Nanobody variants against a Hyphomicrobiales phage tail protein

The target is a phage tail protein from Hyphomicrobiales: MDLLTLQPNTITLDLKHPATGENLGVTVELRSLESDEVKAVERQLKNKALKGGRNTVTAEKIDDNTIALLSAAIVSWTFSGDANLGGDKKPACTEANKRKLLAVPALAKQIDVALGDEAAFFALSETA

The starting nanobody, numbered sequentially along its chain, is: QLQLVESGGGLVQPGGSLRLSCEASGSLSIYKVMAWYRQAPGKQRELVAWILLSIETQYADSVKGRFTISRDNAKNTVYLQMNSLRPEDTAIYYCAASRFLGPDYYNHWGKGTPVTVSS

The two are predicted to dock like this:
């Protein structure tokens, strides 16, 4: 294997009801936390903090930056069945809509857990 | 499994300083939030300080201006510099790590290092 070609894939996560484990009808495509896209957002947050502040940031700003990092890991999503985002059954995967979904702690936690499995991003699953 | 080991605790006089270290068994690059908690005898564990990446911090009101959290991902280590220590800072200090979600969703905890502040 040419080690220079080793690159992570995306993964697919079916979001589940936290109490019952049943699928909610939302499938999320995730990229690795080590991806260039997530690292670019980390650099943006670091640059803003260095330019804008020598001050300690508030808890609200820390939560917003955490959501920005999680949002960077979401590539796309599919809503099916009765699943909707505030009544929208086909929400576009925009930053604003990602923030709405990530504001639900039970959903953000599922995405967080899935992102922690780094090996899953190197699995070969061409025939799923 | 990431493991966190705290060190640097001990006995110190009021007004003294200590530097706590929390060394991880592996890379901290995916753990965007690191924190220090403390628990005094008979009390609930309370947040002392947290840090997002290496740049954004929050402190309990009781320690603002006296304690500083920092992290060094190259050394897989988080620090708590404690200055102007008071008897009420006496507690077991715990390091915690979370990928993203912060105080309510820590994925890993250390075993703690005791700090005693007494004359």
């Amino acid at each position: 294997m040419d080690l220079l070609t080793l690159q992570p894939n995306t993964i697919t996560l079916d979001l589940k009801h936290p109490a019952t484990g049943e699928n909610l009808g939302v499938t999320v495509e995730l990229r690795s936390l080590e991806s260039d896209e997530v690292k670019a957002v980390e650099r943006q947050l670091k640059n803003k903090a260095l330019k804008g502040g020598r001050n300690t940031v508030t808890a609200e700003k820390i939560d917003d930056n955490t959501i920005a990092l999680l949002s960077a890991a979401i590539v796309s999503w599919t809503f099916s069945g009765d699943a909707n985002l505030g009544g929208d059954k086909k929400p576009a995967c925009t930053e604003a809509n990602k923030r709405k979904l990530l504001a639900v702690p039970a959903l953000a936690k599922q995405i967080d857990v899935a992102l922690g499995d780094e090996a899953a991003f190197f699995a070969l699953s061409e025939t799923a | 499994q990431l493991q966190l080991v705290e060190s640097g605790g001990g006995l110190v006089q009021p007004g003294g300083s200590l530097r706590l270290s929390c060394e991880a068994s592996g890379s901290l690059s995916i753990y965007k939030v690191m924190a220090w908690y403390r628990q005094a005898p008979g009390k609930q564990r309370e947040l002392v300080a947290w840090i997002l990446l290496s740049i954004e911090t929050q402190y309990a009101d009781s320690v603002k201006g006296r304690f500083t959290i920092s992290r060094d991902n190259a050394k897989n280590t988080v620090y708590l510099q404690m200055n102007s220590l008071r008897p009420e800072d006496t507690a077991i200090y715990y390091c915690a790590a979370s990928r993203f979600l912060g105080p309510d969703y820590y994925n890993h905890w250390g075993k703690g290092t005791p700090v005693t502040v007494s004359s």

All structures and effects on binding described here are computed by a model rather than measured.

The first candidate puts R99L into CDR3 of the starting nanobody and is expected to be a weaker binder. Neither version can be placed reliably on the target, so no contact explains the difference. The starting sequence is kept.

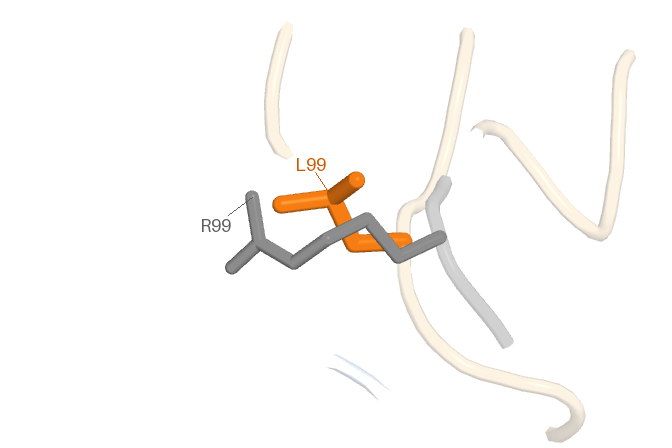
R99L, with the old binder overlaid on the new pose, the old side chain gray and the new one orange; target residues, blue in close-ups, are too distant to appear here. The close-ups each come from a single predicted structure, whose polar contacts are dashed; the text counts only contacts that most of the models share.

L53N, in CDR2, is also expected to weaken binding relative to the start. A polar amide replaces a hydrophobic side chain of similar size, but the binding geometry is too uncertain to say what either touches.

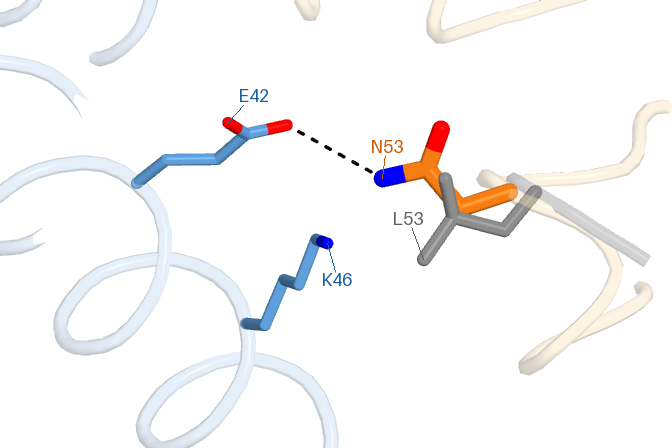
L53N with target E42 and K46, the old binder overlaid on the new pose.

Changing CDR1 and CDR3 together with V33G/F100K gives a weaker predicted binder than the start. The pair removes a small branched side chain and trades an aromatic ring for a positive charge. There is no dependable pose, and the two effects cannot be separated.

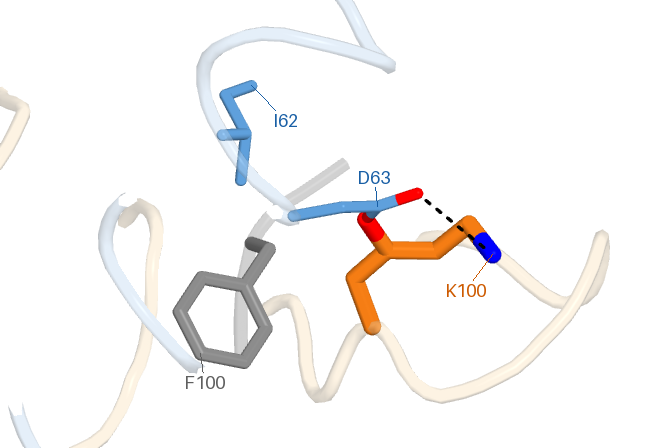
F100K with target I62 and D63, the old binder overlaid on the new pose.

The candidate L53V/E56K is expected to bind more weakly than the start. It shortens one CDR2 side chain and reverses the charge of another, and its placement on the target remains unresolved.

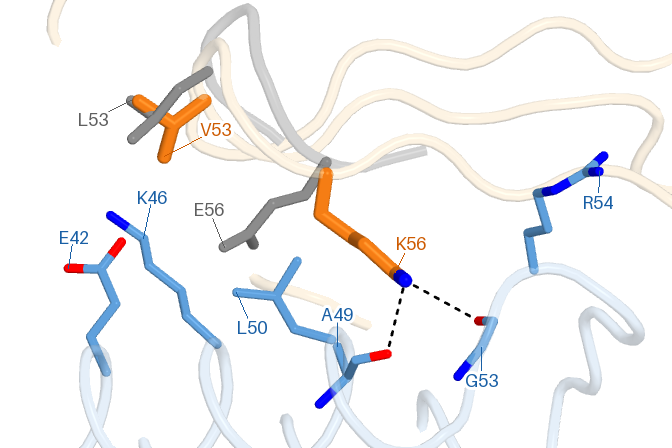
L53V/E56K with target E42, K46, A49, L50, G53 and R54, the old binder overlaid on the new pose.

With T57I/R99H/F100W, predicted binding is again weaker. A more hydrophobic residue in CDR2, less positive charge in CDR3 and a larger ring at position 100 yield no trustworthy contacts to interpret. The start remains the best design so far.

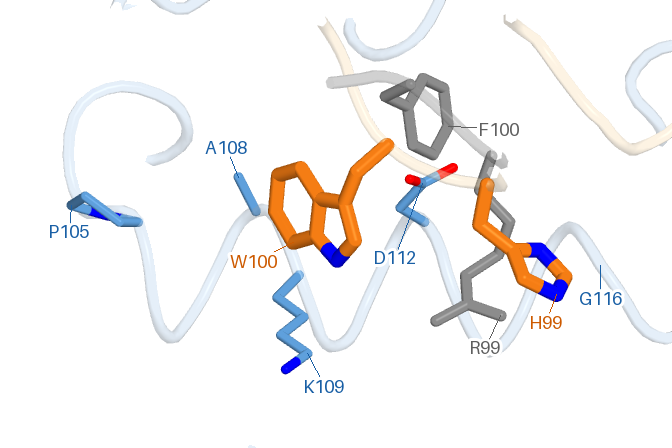
R99H/F100W with target P105, A108, K109, D112 and G116, the old binder overlaid on the new pose.

The candidate I30R/S54E/F100R is expected to be a far stronger binder than the start. With a new charge in each CDR, the nanobody now takes a well-defined position on the target. Binder R30 lies against target E34, and binder E54 forms a salt bridge with target K46. Binder R100 rests on target D112, V113 and G116, making a salt bridge with D112. Charge complementarity plausibly explains the gain, although no one mutation can take the credit. All three are carried forward.

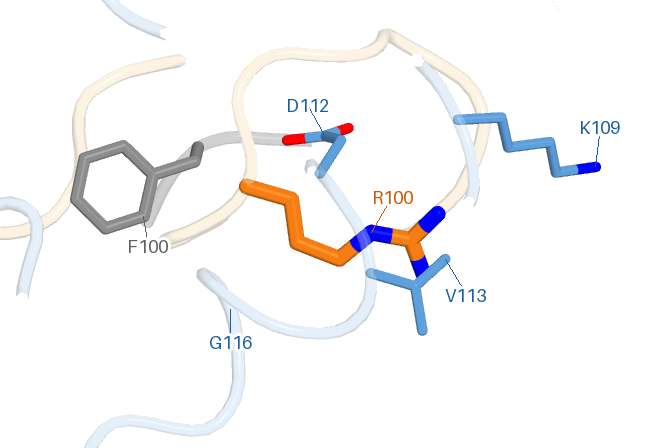
F100R with target K109, D112, V113 and G116, the old binder overlaid on the new pose.

Adding G102S in CDR3 is expected to strengthen binding further. Glycine and serine both make a backbone hydrogen bond to target D112, so the contacts do not explain the improvement. Serine allows fewer backbone conformations and may steady the loop. The mutation is kept.

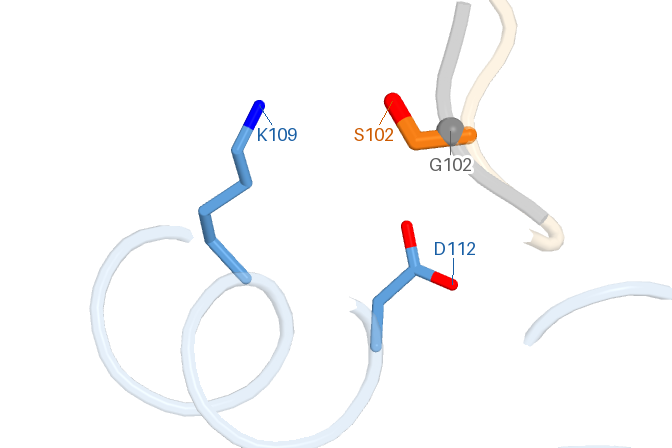
G102S with target K109 and D112.

On that background, T57D/R99L gives a stronger predicted binder. Binder position 57 stays peripheral, grazing target N55 as threonine and target R54 as aspartate. At position 99, arginine's salt bridge with target E118 gives way to leucine packing against the same residue, and binder S102 gains a side-chain hydrogen bond to target D112. CDR3 may be better seated, but either mutation could be responsible. R99L alone is unfavorable in the starting sequence, so any benefit from it would depend on context. This candidate becomes the best design so far.

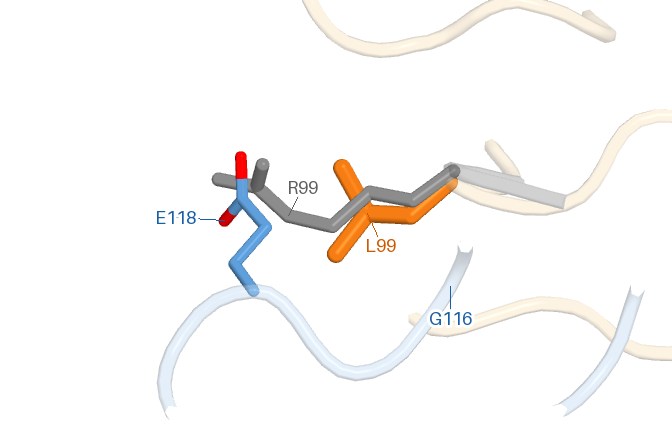
R99L with target G116 and E118.

E54D/D57T/L99V is expected to be a weaker binder than the best design so far. Binder D54 preserves the salt bridge with target K46, T57 has no consistent partner, and V99 touches target G116 instead of E118. Elsewhere, binder R30 loses a salt bridge that it has by now formed with target E118, and S102 loses its side-chain hydrogen bond to target D112. The shorter side chains at 54 and 99 may shift the loops enough to break these links. None of the mutations is kept.

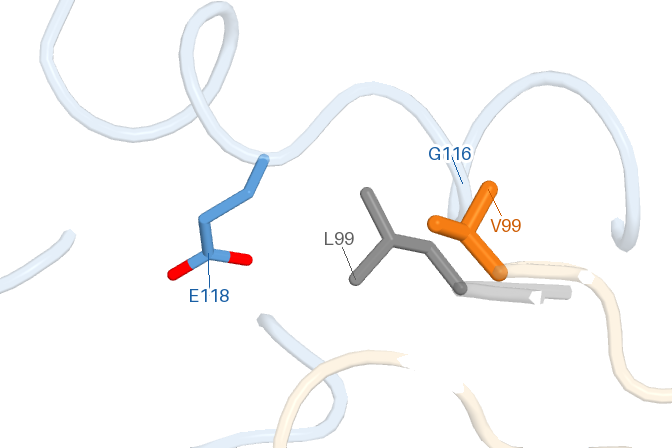
L99V with target G116 and E118.

The single CDR1 mutation K32M lowers the expected binding strength. Binder K32 lies against target L33 and forms salt bridges with target E34 and E42, despite the like charge of target K39 nearby. Methionine keeps only the L33 contact. Binder I55 gains a contact with target N65, but L99 leaves target E118 and the S102 side chain loses its bond to target D112. The salt bridges appear to be worth more than relief from the repulsion, and K32 stays.

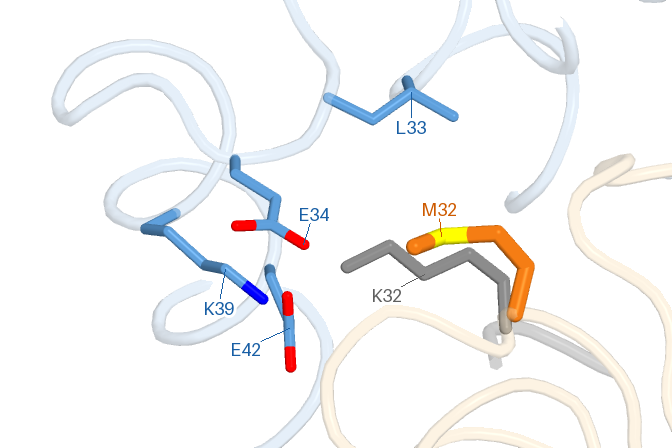
K32M with target L33, E34, K39 and E42.

Introducing E56T/L99Q/L101N gives a candidate expected to bind far more weakly. In the best design so far, binder E56 hydrogen-bonds to target N65 and L99 rests on target E118. Binder L101 nestles against target L33, L69 and L70 while its backbone bonds to target D112. The variant can no longer be positioned with confidence. Putting polar asparagine at that leucine patch is a likely cause, though the other mutations may contribute. The candidate is dropped.

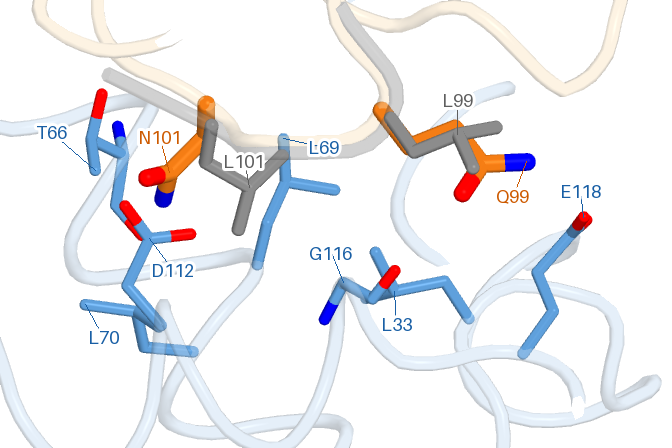
L99Q/L101N with target L33, T66, L69, L70, D112, G116 and E118, the variant overlaid on the earlier design's pose.

For L53T/L99R, the prediction is a weaker binder than the best design so far. Binder T53 contacts target E42 as leucine does, while R99 only brushes target L33, G116 and E118, without recovering its earlier salt bridge. Binder I55 picks up target N65, and K32 is no longer close to target K39. Looser packing at 99 or the smaller, more polar residue at 53 could account for the decline. Both leucines are retained.

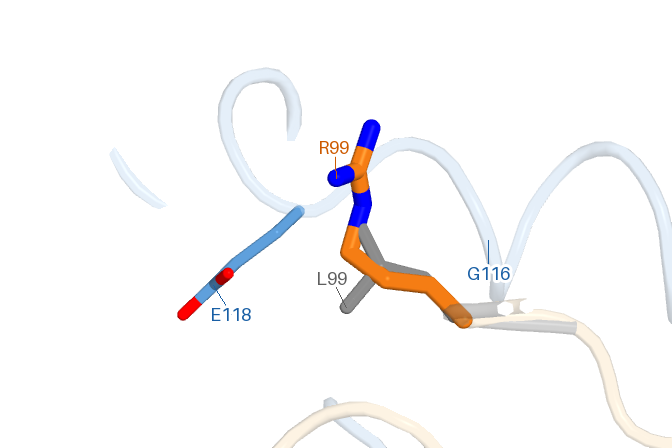
L99R with target G116 and E118.

I55L/L99V/R100P is expected to be a much weaker binder. Binder I55 covers target L45, K46 and A49, whereas L55 loses A49 and adds a backbone hydrogen bond to target R54. Binder V99 moves from target E118 to G116, and P100 sits on target D112 and G116 rather than V113. Binder L101 also trades target L33 for T66, and S102 loses its side-chain bond to target D112. Proline's constrained backbone may distort CDR3, but its effect is not isolated. The best design so far is unchanged.

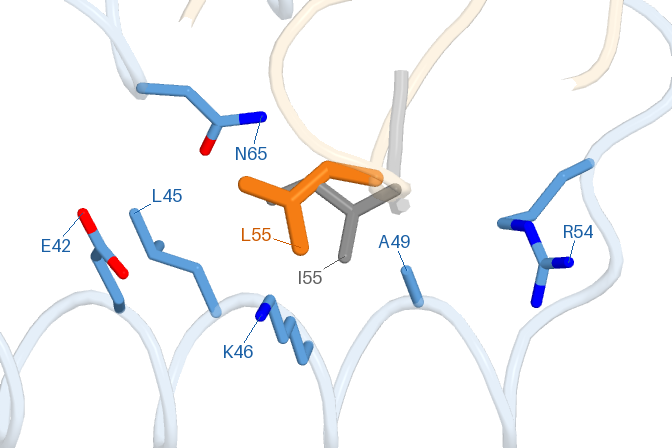
I55L with target E42, L45, K46, A49, R54 and N65.

With S29R/R100T/S102H, binding is expected to be weaker. Binder S29 skims target E34 and K39, while R29 finds no steady partner. Binder T100 contacts target D112 and V113 without arginine's like charge near target K109. Binder H102 keeps the hydrogen bonding to target D112 and adds packing against target A108, K109 and D112. However, binder K32 loses its salt bridge with target E42, and L52 comes off target L69. These distant losses may outweigh the local gains, and the mutations are set aside.

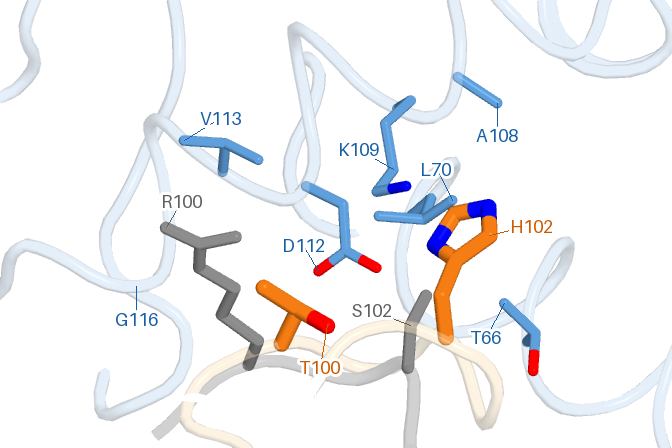
R100T/S102H with target T66, L70, A108, K109, D112, V113 and G116.

L101F alone gives a far weaker predicted binder than the best design so far. Phenylalanine touches the same target residues, L33, L69 and L70, and keeps the backbone hydrogen bond to target D112. Elsewhere, binder I55 gains target N65, and binder K32 and R100 no longer sit near the target's lysines. These contacts do not explain so large a drop. One possibility is that the patch fits leucine's shape and accommodates a larger, rigid ring poorly. L101 stays.

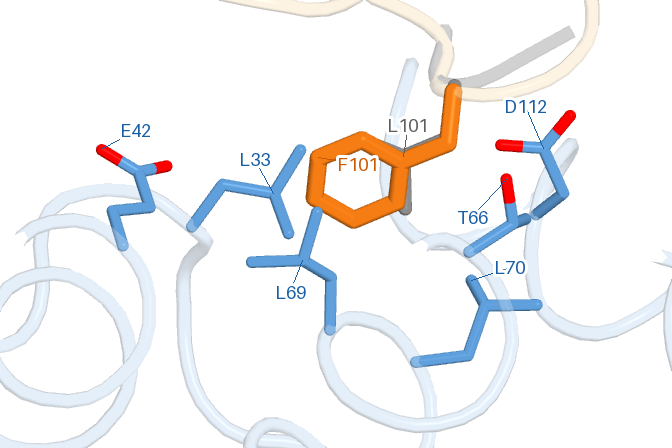
L101F with target L33, E42, T66, L69, L70 and D112.

The best design overall carries I30R/S54E/T57D/R99L/F100R/G102S. It has a confidently modelled interface and is expected to be a far stronger binder than the start.

Its sequence is: QLQLVESGGGLVQPGGSLRLSCEASGSLSRYKVMAWYRQAPGKQRELVAWILLEIEDQYADSVKGRFTISRDNAKNTVYLQMNSLRPEDTAIYYCAASLRLSPDYYNHWGKGTPVTVSS

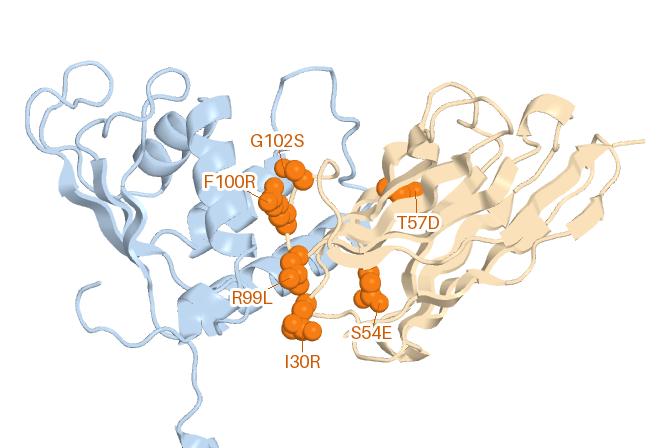
The final complex, with the target pale blue, the binder pale orange and the side chains that differ from the start as orange spheres.

Against this target, the predictions favor closely fitted aliphatic packing surrounded by complementary charges. The clearest preferences come from single mutations: leucine at binder position 101 against target L33, L69 and L70, lysine at 32 to pair with target E34 and E42, and serine over glycine at 102, beside target D112.

Binder R30, E54 and R100 are favored as a group. In the final model, R30 pairs with target E118 and E54 with target K46. R100 rests on target V113 near the like-charged K109, without its earlier salt bridge, so the need for its charge is less certain. Binder D57 and L99 are likewise favored together, with L99 lying against target E118. CDR2 supplies further packing, through L52 on target N65 and L69, L53 on target E42, and I55 on target L45, K46 and A49. Binder E56 hydrogen-bonds to target N65, and binder D104, which no candidate varies, forms a salt bridge with target K109.

The predictions argue against phenylalanine at binder position 101 and against replacing the charged K32 with methionine. Asparagine at 101, proline at 100 and valine at 99 are also suspect, though each appears only alongside other mutations. Added contacts in one loop do not ensure a stronger predicted binder when the other loops lose theirs.